# Side-chain swaps in a nanobody against a Komagataeibacter histidine kinase

The target was a histidine kinase from Komagataeibacter.

Target sequence: MLSDNVNATPLPHHNRMIFMTSPARDSADTTDDRLRRHIHDIRGHLSPAMLRADSLALSRDERTRQAARDILAALDAATGELSAMRQLLAARKS

Starting nanobody (the binder), numbered sequentially along the chain: QVKLEESGGGLVQAGGSLRLSCAASGRTSGLRTIGWFRQTPGKERELVAAILVIFDDTHYADSVKGRFTISRDNAKSTVYLQMNSLKPEDTAVYYCAATIRGSVEWYWGPGTQVTVSS

A model of the two together, with the target as the first chain:
Amino acid sequence: MLSDNVNATPLPHHNRMIFMTSPARDSADTTDDRLRRHIHDIRGHLSPAMLRADSLALSRDERTRQAARDILAALDAATGELSAMRQLLAARKS
Amino acid sequence: QVKLEESGGGLVQAGGSLRLSCAASGRTSGLRTIGWFRQTPGKERELVAAILVIFDDTHYADSVKGRFTISRDNAKSTVYLQMNSLKPEDTAVYYCAATIRGSVEWYWGPGTQVTVSS
């Protein structure tokens, strides 16, 4: 009636230790490529924001310049985190 | 601080080409944005093209897309603006400009005149 054998079709994950090492490694490789793509895409979003914030720093208004300063600090920090993530991924691959 | 010096301006007929150069010296390792603005009398400076250094990404004003190309020679700390298919409307003083990480201050070159005759 319930065919547990069909769902447990001898997929490696029934041996918990073996499944955790083997499937995790395959998932990590696929995950690494997805993470690289996310890093690339986030950098693509940050680039025009950084240019816009630089442009705000040209304002004669001090409140606007202070906002630009705050935004640029945040963008610099975010860019630093993305660079660190890329380095970690590069070290994992090779 | 960064010092910027432009060269390559001049008089050119419509349809012609010019290449502007910007030599950057000083604290060039921290550049965030470097590029070109232009200004005509009675108007504010307009961004023409920029390189976002850390992203190695470029931006162009709509009025120059497809005609102007910005590039950078990292070994010489030099930025170029190749201007093709020039129009009388491109006549302006062109300024090299840059920002540095950790500051909101823009550094400007003295400017170079570009005049496009019909």

All structures and binding changes described here were computed, not measured in the laboratory.

## Step 1: p.Leu52Glu/p.Phe55Leu/p.Thr99Gln/p.Ser103Thr

This variant was predicted to bind far worse than the starting design, the first incumbent. No reliable pose emerged. Originally, CDR2 residue Leu52 had packed against target Met50 and Leu51, its neighbour Phe55 against target Arg43, Leu46, Ser47 and Met50, and CDR3 residue Thr99 had hydrogen-bonded to target Asp54. Placing glutamate against hydrophobic side chains may have been costly, but no swap was isolated.

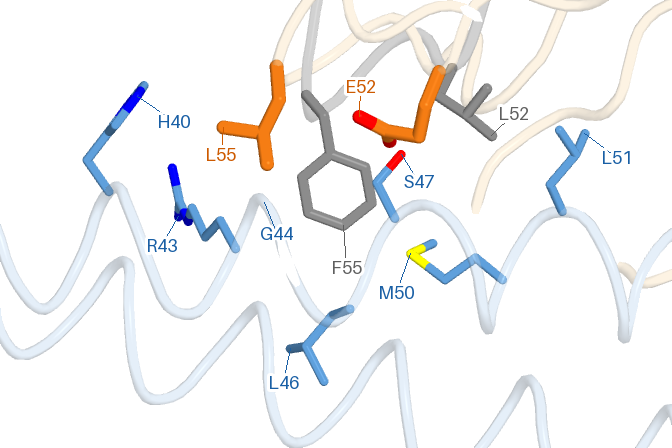
Binder swaps p.Phe55Leu and p.Leu52Glu near target Arg43, Leu46, Met50 and Leu51, with old side chains gray, new ones orange and target residues blue. Each close-up shows one of several predicted models, with close polar atoms joined by dashes; a bond that most other predictions lack is treated as absent in the text.

## Step 2: p.Arg32Val

In the binder, p.Arg32Val was expected to lower affinity sharply. Arg32, in CDR1, had formed a salt bridge with target Asp54 while lying against target Met50 and Leu72. Valine retained only Met50, which binder Leu52 no longer touched. The site apparently needed both the charge and the reach of arginine.

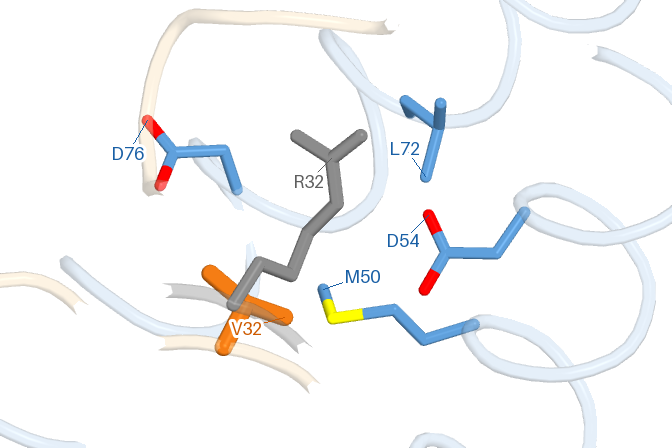
Binder swap p.Arg32Val with target Met50, Asp54, Leu72 and Asp76.

## Step 3: p.Phe55Tyr/p.Trp106Asn

Relative to the incumbent, this pair greatly reduced modelled binding. The complex could not be placed with confidence. Trp106, in CDR3, had rested on target Asp54 and Leu58 and hydrogen-bonded to the Asp54 backbone. Small, polar asparagine would hardly cover that surface, although the hydroxyl added at binder position 55 could have shared the blame.

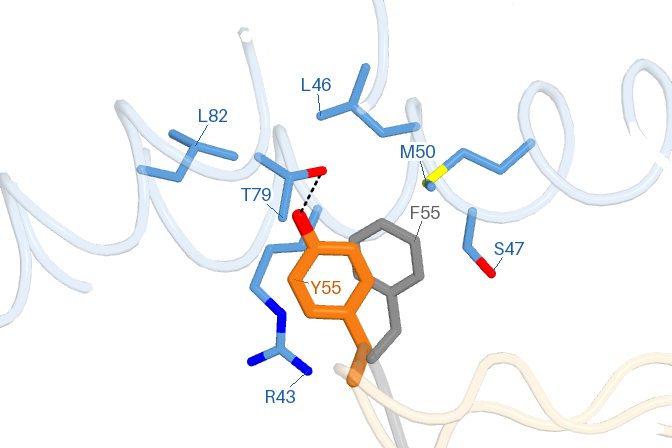
Binder swap p.Phe55Tyr with target Arg43, Leu46, Ser47, Met50 and Thr79.

## Step 4: p.Thr33Lys/p.Ile54Glu/p.Phe55Asp/p.Asp57Ser

These swaps seemed to hurt predicted binding badly. Binder Lys33 replaced a hydrogen bond to target Asp54 with a salt bridge, and binder Glu54 paired with target Arg43 and Arg86. However, the pose shifted: binder Asp55 and Ser57 only grazed the target, and binder Arg32 lost its salt bridge and packing. The new charge pairs apparently could not repay those losses.

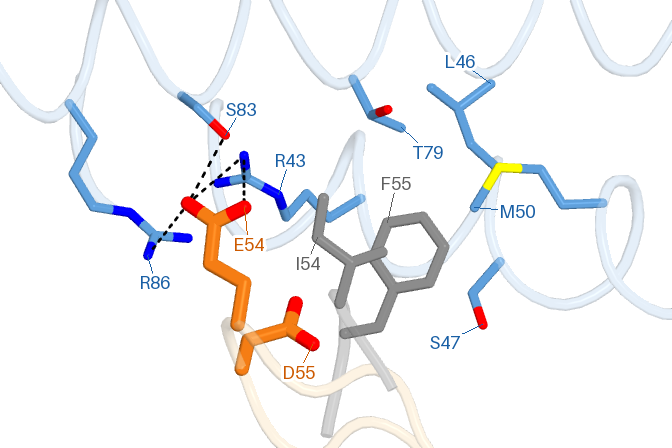
Binder swaps p.Phe55Asp and p.Ile54Glu with target Arg43, Leu46, Met50, Ser83 and Arg86.

## Step 5: p.Gly102Ser/p.Trp106Tyr

The double variant was computed to bind worse. Binder Tyr106 preserved tryptophan's contacts with target Asp54 and Leu58, and binder Ser102 made a backbone hydrogen bond to target Asp76, but framework residue Leu47 left target Leu51. The smaller ring or the loss of glycine's flexibility may have mattered; the contacts did not settle which.

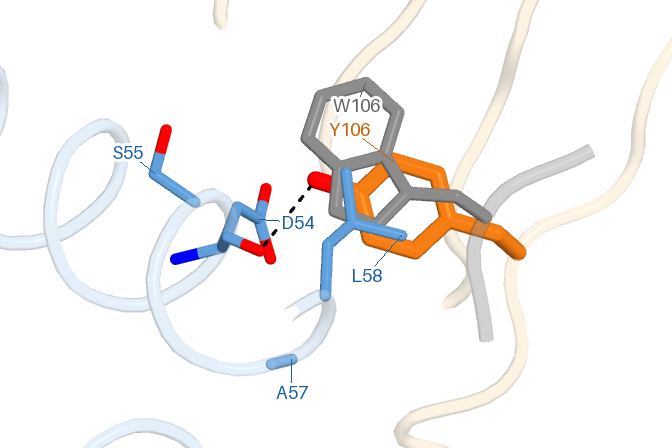
Binder swap p.Trp106Tyr with target Asp54, Ser55, Ala57 and Leu58.

## Step 6: p.Phe55Tyr

Alone, p.Phe55Tyr was expected to lower affinity. Binder Tyr55 kept phenylalanine's partners and added packing and a hydrogen bond with target Thr79, so the contacts did not explain the decline. Possibly the hydroxyl was costly to bury beside target Leu46 and Met50.

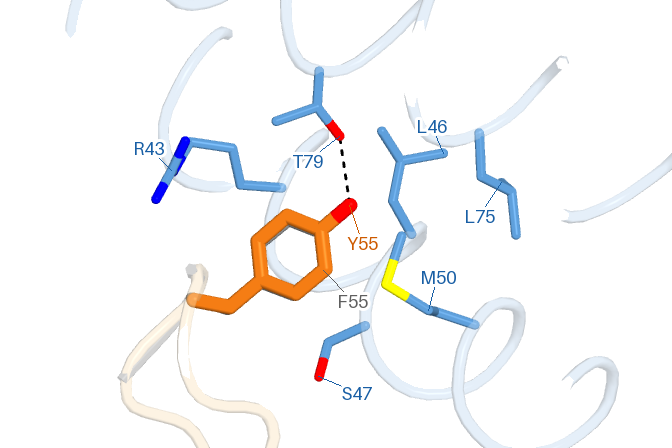
Binder swap p.Phe55Tyr with target Leu46, Met50, Leu75 and Thr79.

## Step 7: p.Arg32Lys

The computed effect of p.Arg32Lys was to reduce binding. Binder Lys32 maintained the salt bridge to target Asp54 and the contact with target Met50, but lost target Leu72. Positive charge alone thus appeared insufficient, perhaps because arginine's flat guanidinium group also supplied packing surface.

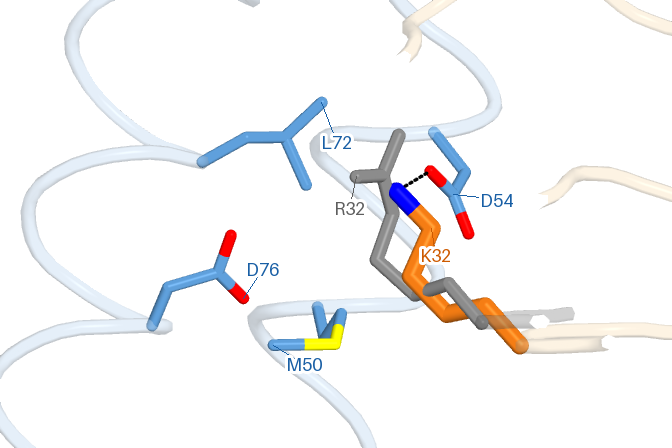
Binder swap p.Arg32Lys with target Met50, Asp54, Leu72 and Asp76.

## Step 8: p.Ser103Arg

This swap seemed not to matter for predicted binding. Neither side chain at this CDR3 position touched the target consistently, which probably explained the tolerance. Framework residue Trp108 lost contact with target Leu58 at no evident cost, and the starting design remained the incumbent.

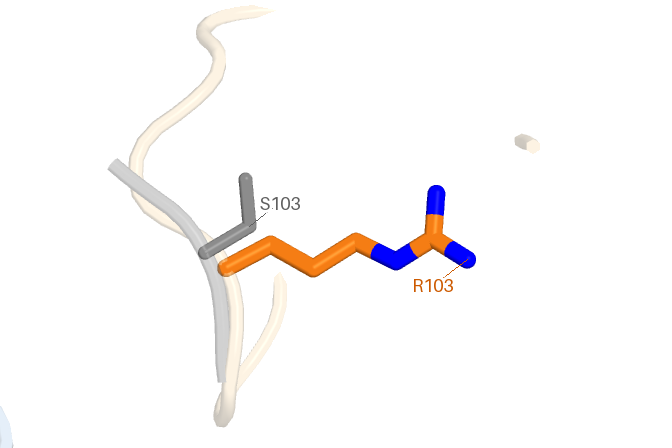
Binder swap p.Ser103Arg, with no target residue near enough to be drawn.

## Step 9: p.Phe55Leu/p.Val104Ser

This variant was predicted to bind better and became the incumbent. Binder Leu55 kept phenylalanine's partners, reached target Thr79 and made a backbone hydrogen bond to target Arg43. Binder Ser104 lay against target Arg69, as valine had, and binder Arg101 gained packing with target Asp76. Leucine plausibly suited the helical surface as a flexible hydrophobe, but credit could not be divided between the swaps.

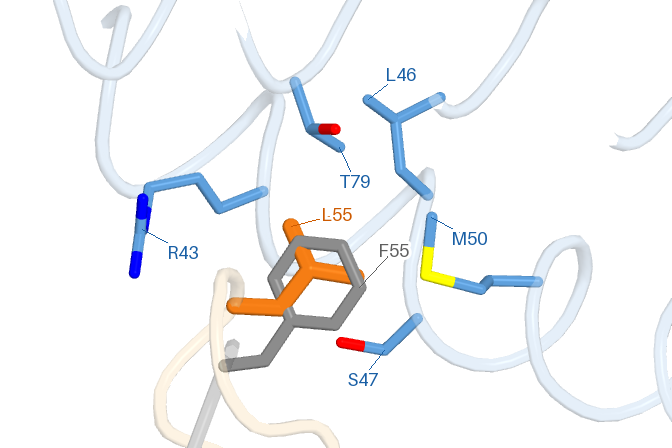
Binder swap p.Phe55Leu with target Arg43, Leu46, Ser47, Met50 and Thr79.

## Step 10: p.Arg32Leu/p.Ile54Thr

Together, these swaps were expected to lower affinity steeply. In the new incumbent, binder Arg32 bridged both Asp54 and Asp76 of the target. Leucine merely touched Asp76, giving up the salt bridges and the packing with target Met50 and Leu72. Binder Thr54 kept its backbone hydrogen bond to target Arg43 but left target Thr79. Given the earlier results at position 32, arginine's removal was the likelier cause.

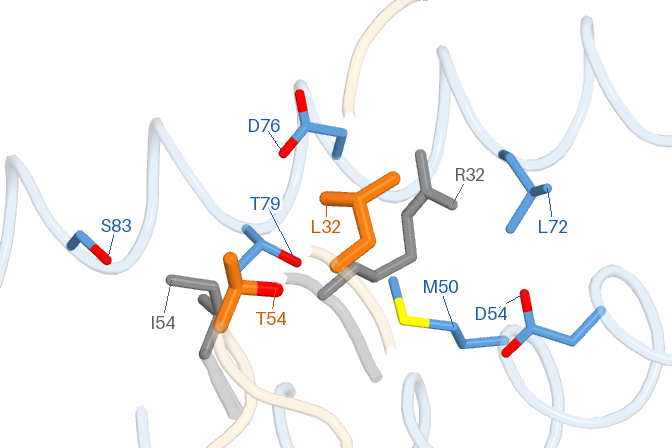
Binder swaps p.Arg32Leu and p.Ile54Thr with target Met50, Asp54, Leu72, Asp76 and Thr79.

## Step 11: p.Ile54Val/p.Leu55Phe

This pair did essentially nothing to modelled binding and was not retained. Binder Val54 reproduced isoleucine's contacts with target Arg43 and Thr79. Binder Phe55 packed like leucine but lacked its backbone hydrogen bond to target Arg43. Either hydrophobe appeared acceptable at position 55, cautioning against crediting step 9 to leucine alone.

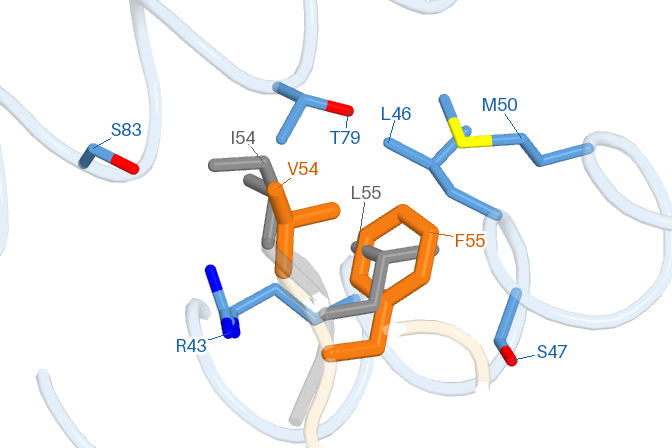
Binder swaps p.Leu55Phe and p.Ile54Val with target Arg43, Leu46, Met50 and Thr79.

## Step 12: p.Arg32Val/p.Leu52Tyr/p.Arg101Lys/p.Gly102Asn

This combination seemed to damage predicted binding severely. No dependable pose was obtained. It removed binder Arg32, placed a bulkier ring where binder Leu52 had met target Met50 and Leu51, and altered CDR3 residues that had hydrogen-bonded to target Asp76. Valine at position 32 had been very costly alone, so the other swaps could not be judged.

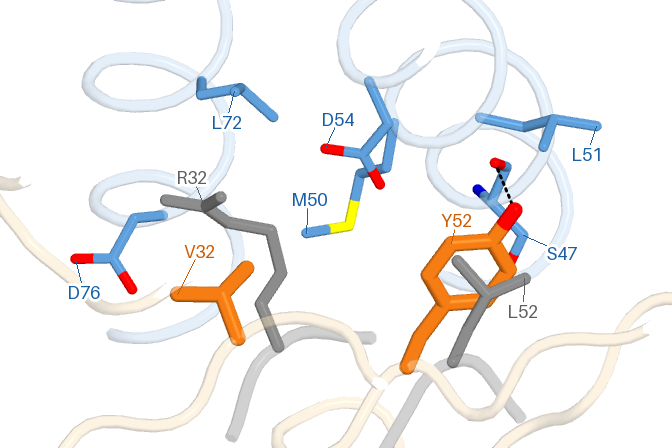
Binder swaps p.Leu52Tyr and p.Arg32Val with target Met50, Leu51, Asp54 and Leu72.

## Step 13: p.Arg32Lys

On this incumbent, the p.Arg32Lys variant was predicted to bind far worse. Unlike in step 7, its position on the target was uncertain. Binder Arg32 now engaged both Asp54 and Asp76 of the target, an arrangement that lysine's single amino group would probably struggle to reproduce.

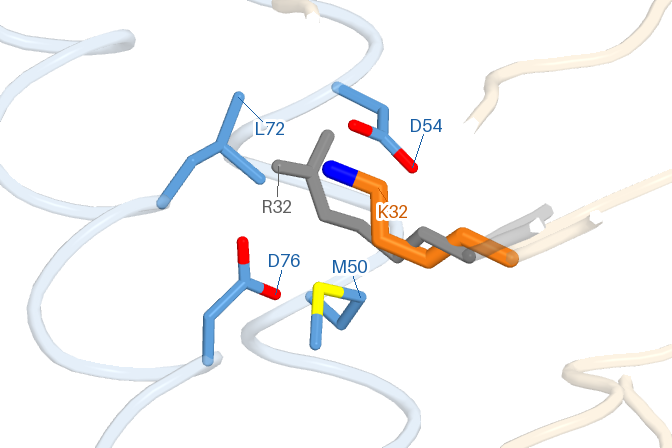
Binder swap p.Arg32Lys with target Met50, Asp54, Leu72 and Asp76.

## Step 14: p.Ile54Tyr

The p.Ile54Tyr swap was expected to leave affinity intact and was not carried forward. Binder Tyr54 lost packing with target Thr79 but kept the backbone hydrogen bond to target Arg43, which also gained a salt bridge from binder Asp56. The main chain at position 54 may have mattered more than its side chain.

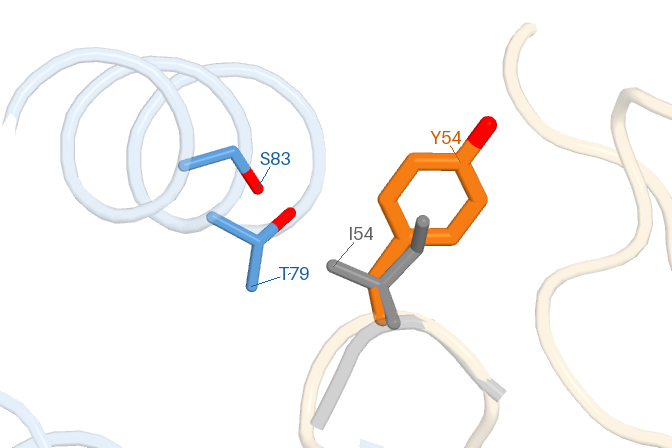
Binder swap p.Ile54Tyr with target Thr79 and Ser83.

## Step 15: p.Ile54Pro/p.Leu55Val/p.Asp56Arg/p.Ser104Ile

Relative to the incumbent, this set reduced computed binding. Binder Pro54 lost the backbone hydrogen bond to target Arg43, and the shorter Val55 reached only that arginine, abandoning target Leu46, Ser47, Met50 and Thr79. Binder Arg56, now like-charged with target Arg43, made no stable contact. Binder Ile104 added packing with target Ala57 and Leu72, apparently too little to offset the CDR2 losses.

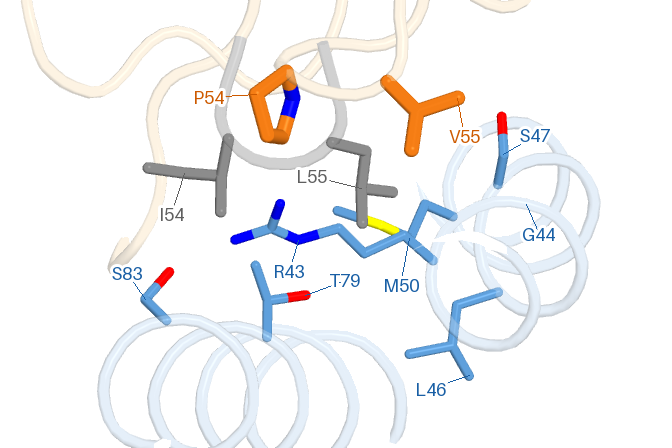
Binder swaps p.Leu55Val and p.Ile54Pro with target Arg43, Leu46, Met50 and Thr79.

## Step 16: p.Asp57Gly

This swap seemed to help predicted binding, and the variant became the incumbent. Binder Asp57 had hydrogen-bonded to target Ser47, which glycine only brushed. Binder Leu52 now packed against that serine and binder Asp56 paired with target Arg43, while binder Leu55 lost its backbone hydrogen bond. Both new contacts had appeared in step 14 without benefit, so they were an incomplete explanation. Glycine may have relaxed the CDR2 turn or spared the burial of a carboxylate.

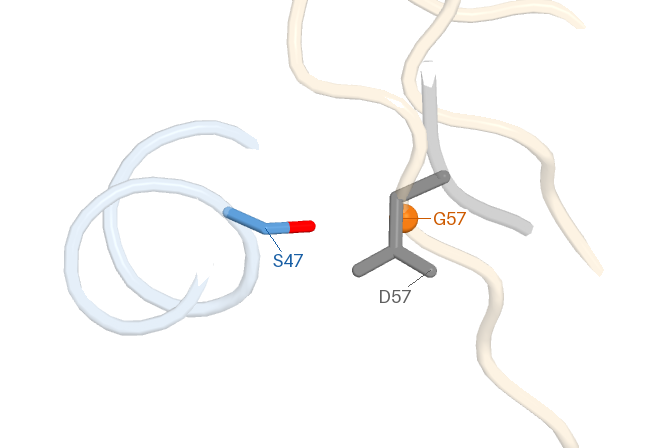
Binder swap p.Asp57Gly with target Ser47.

## Step 17: p.Leu31Ile/p.Arg101Ile

This variant was computed to bind about as well as the incumbent, which stayed in place. Binder position 31, in CDR1, made no steady contact either way. Binder Ile101 still packed against target Asp76 but lacked arginine's hydrogen bond to its backbone, suggesting that this arginine was dispensable.

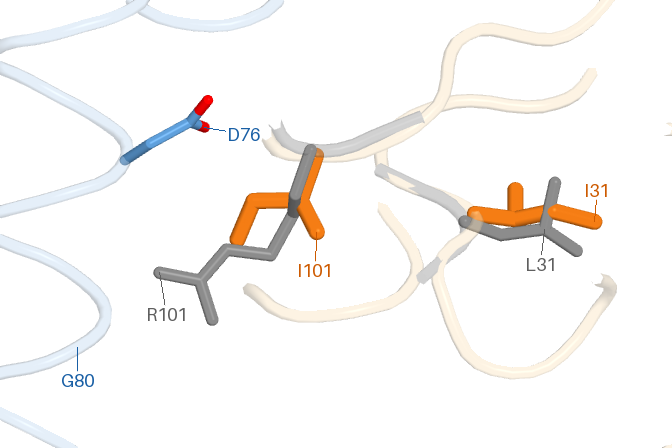
Binder swaps p.Arg101Ile and p.Leu31Ile with target Asp76 and Gly80.

## Step 18: p.Leu52Val/p.Ile54Val/p.Arg101Ile/p.Ser103Gly

These swaps were expected to raise affinity, and all were kept. Binder Val52 held target Met50 and Leu51 but released target Ser47. Binder His59, in CDR2, gained a hydrogen bond to that serine and packed against it and target Pro48. Binder Val54 and Ile101 behaved as in steps 11 and 17, and Gly103 scarcely touched target Leu72. The smaller residue at position 52 may have made room for the histidine, although no variant isolated this effect.

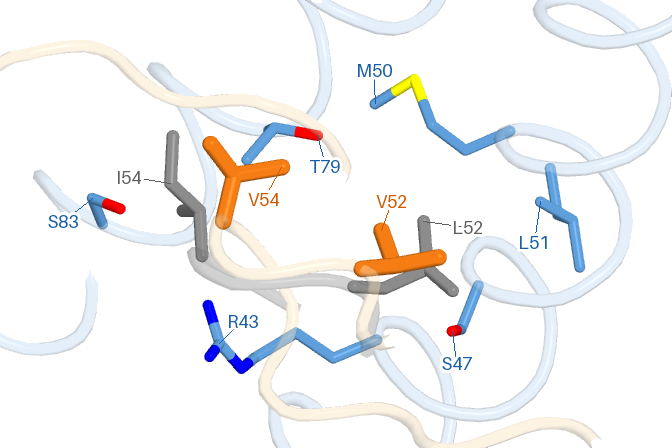
Binder swaps p.Leu52Val and p.Ile54Val with target Arg43, Ser47, Met50, Leu51 and Thr79.

## The design with p.Leu52Val/p.Ile54Val/p.Phe55Leu/p.Asp57Gly/p.Arg101Ile/p.Ser103Gly/p.Val104Ser

The overall best design combined steps 9, 16 and 18. It was predicted to bind far better than the starting nanobody, with a confidently modelled interface.

Final sequence: QVKLEESGGGLVQAGGSLRLSCAASGRTSGLRTIGWFRQTPGKERELVAAIVVVLDGTHYADSVKGRFTISRDNAKSTVYLQMNSLKPEDTAVYYCAATIIGGSEWYWGPGTQVTVSS

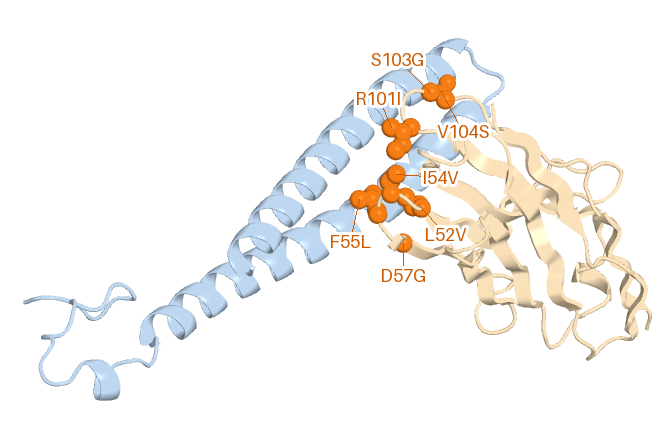
The final complex, with the target pale blue, the binder pale orange and side chains differing from the start as orange spheres.

## What the predictions favored

The clearest preference on this helical site was for arginine at binder position 32, pairing with target Asp54 and Asp76 while packing against Met50 and Leu72. Binder Thr33, Thr99 and Trp106 also hydrogen-bonded to target Asp54, and binder Phe37, Trp106 and Trp108 covered target Leu58. None of these other binder residues was changed alone.

In CDR2, the predictions favored leucine or phenylalanine at position 55, against target Arg43, Leu46, Ser47 and Met50, and an aliphatic residue at 52, against target Met50 and Leu51. Glycine was preferred to aspartate at 57. Binder Asp56 and His59 supplied polar partners for target Arg43 and Ser47, respectively. Position 54 accepted isoleucine, valine or tyrosine, each retaining its backbone hydrogen bond, and positions 31, 101 and 103 appeared tolerant.

The predictions argued against replacing binder Arg32, even with lysine, and against tyrosine at 55. Combinations that replaced binder Trp106, placed charge at 52 or 55, or introduced Pro54 with Val55 also fared worse. Added hydrogen bonds or salt bridges did not by themselves ensure better predicted binding.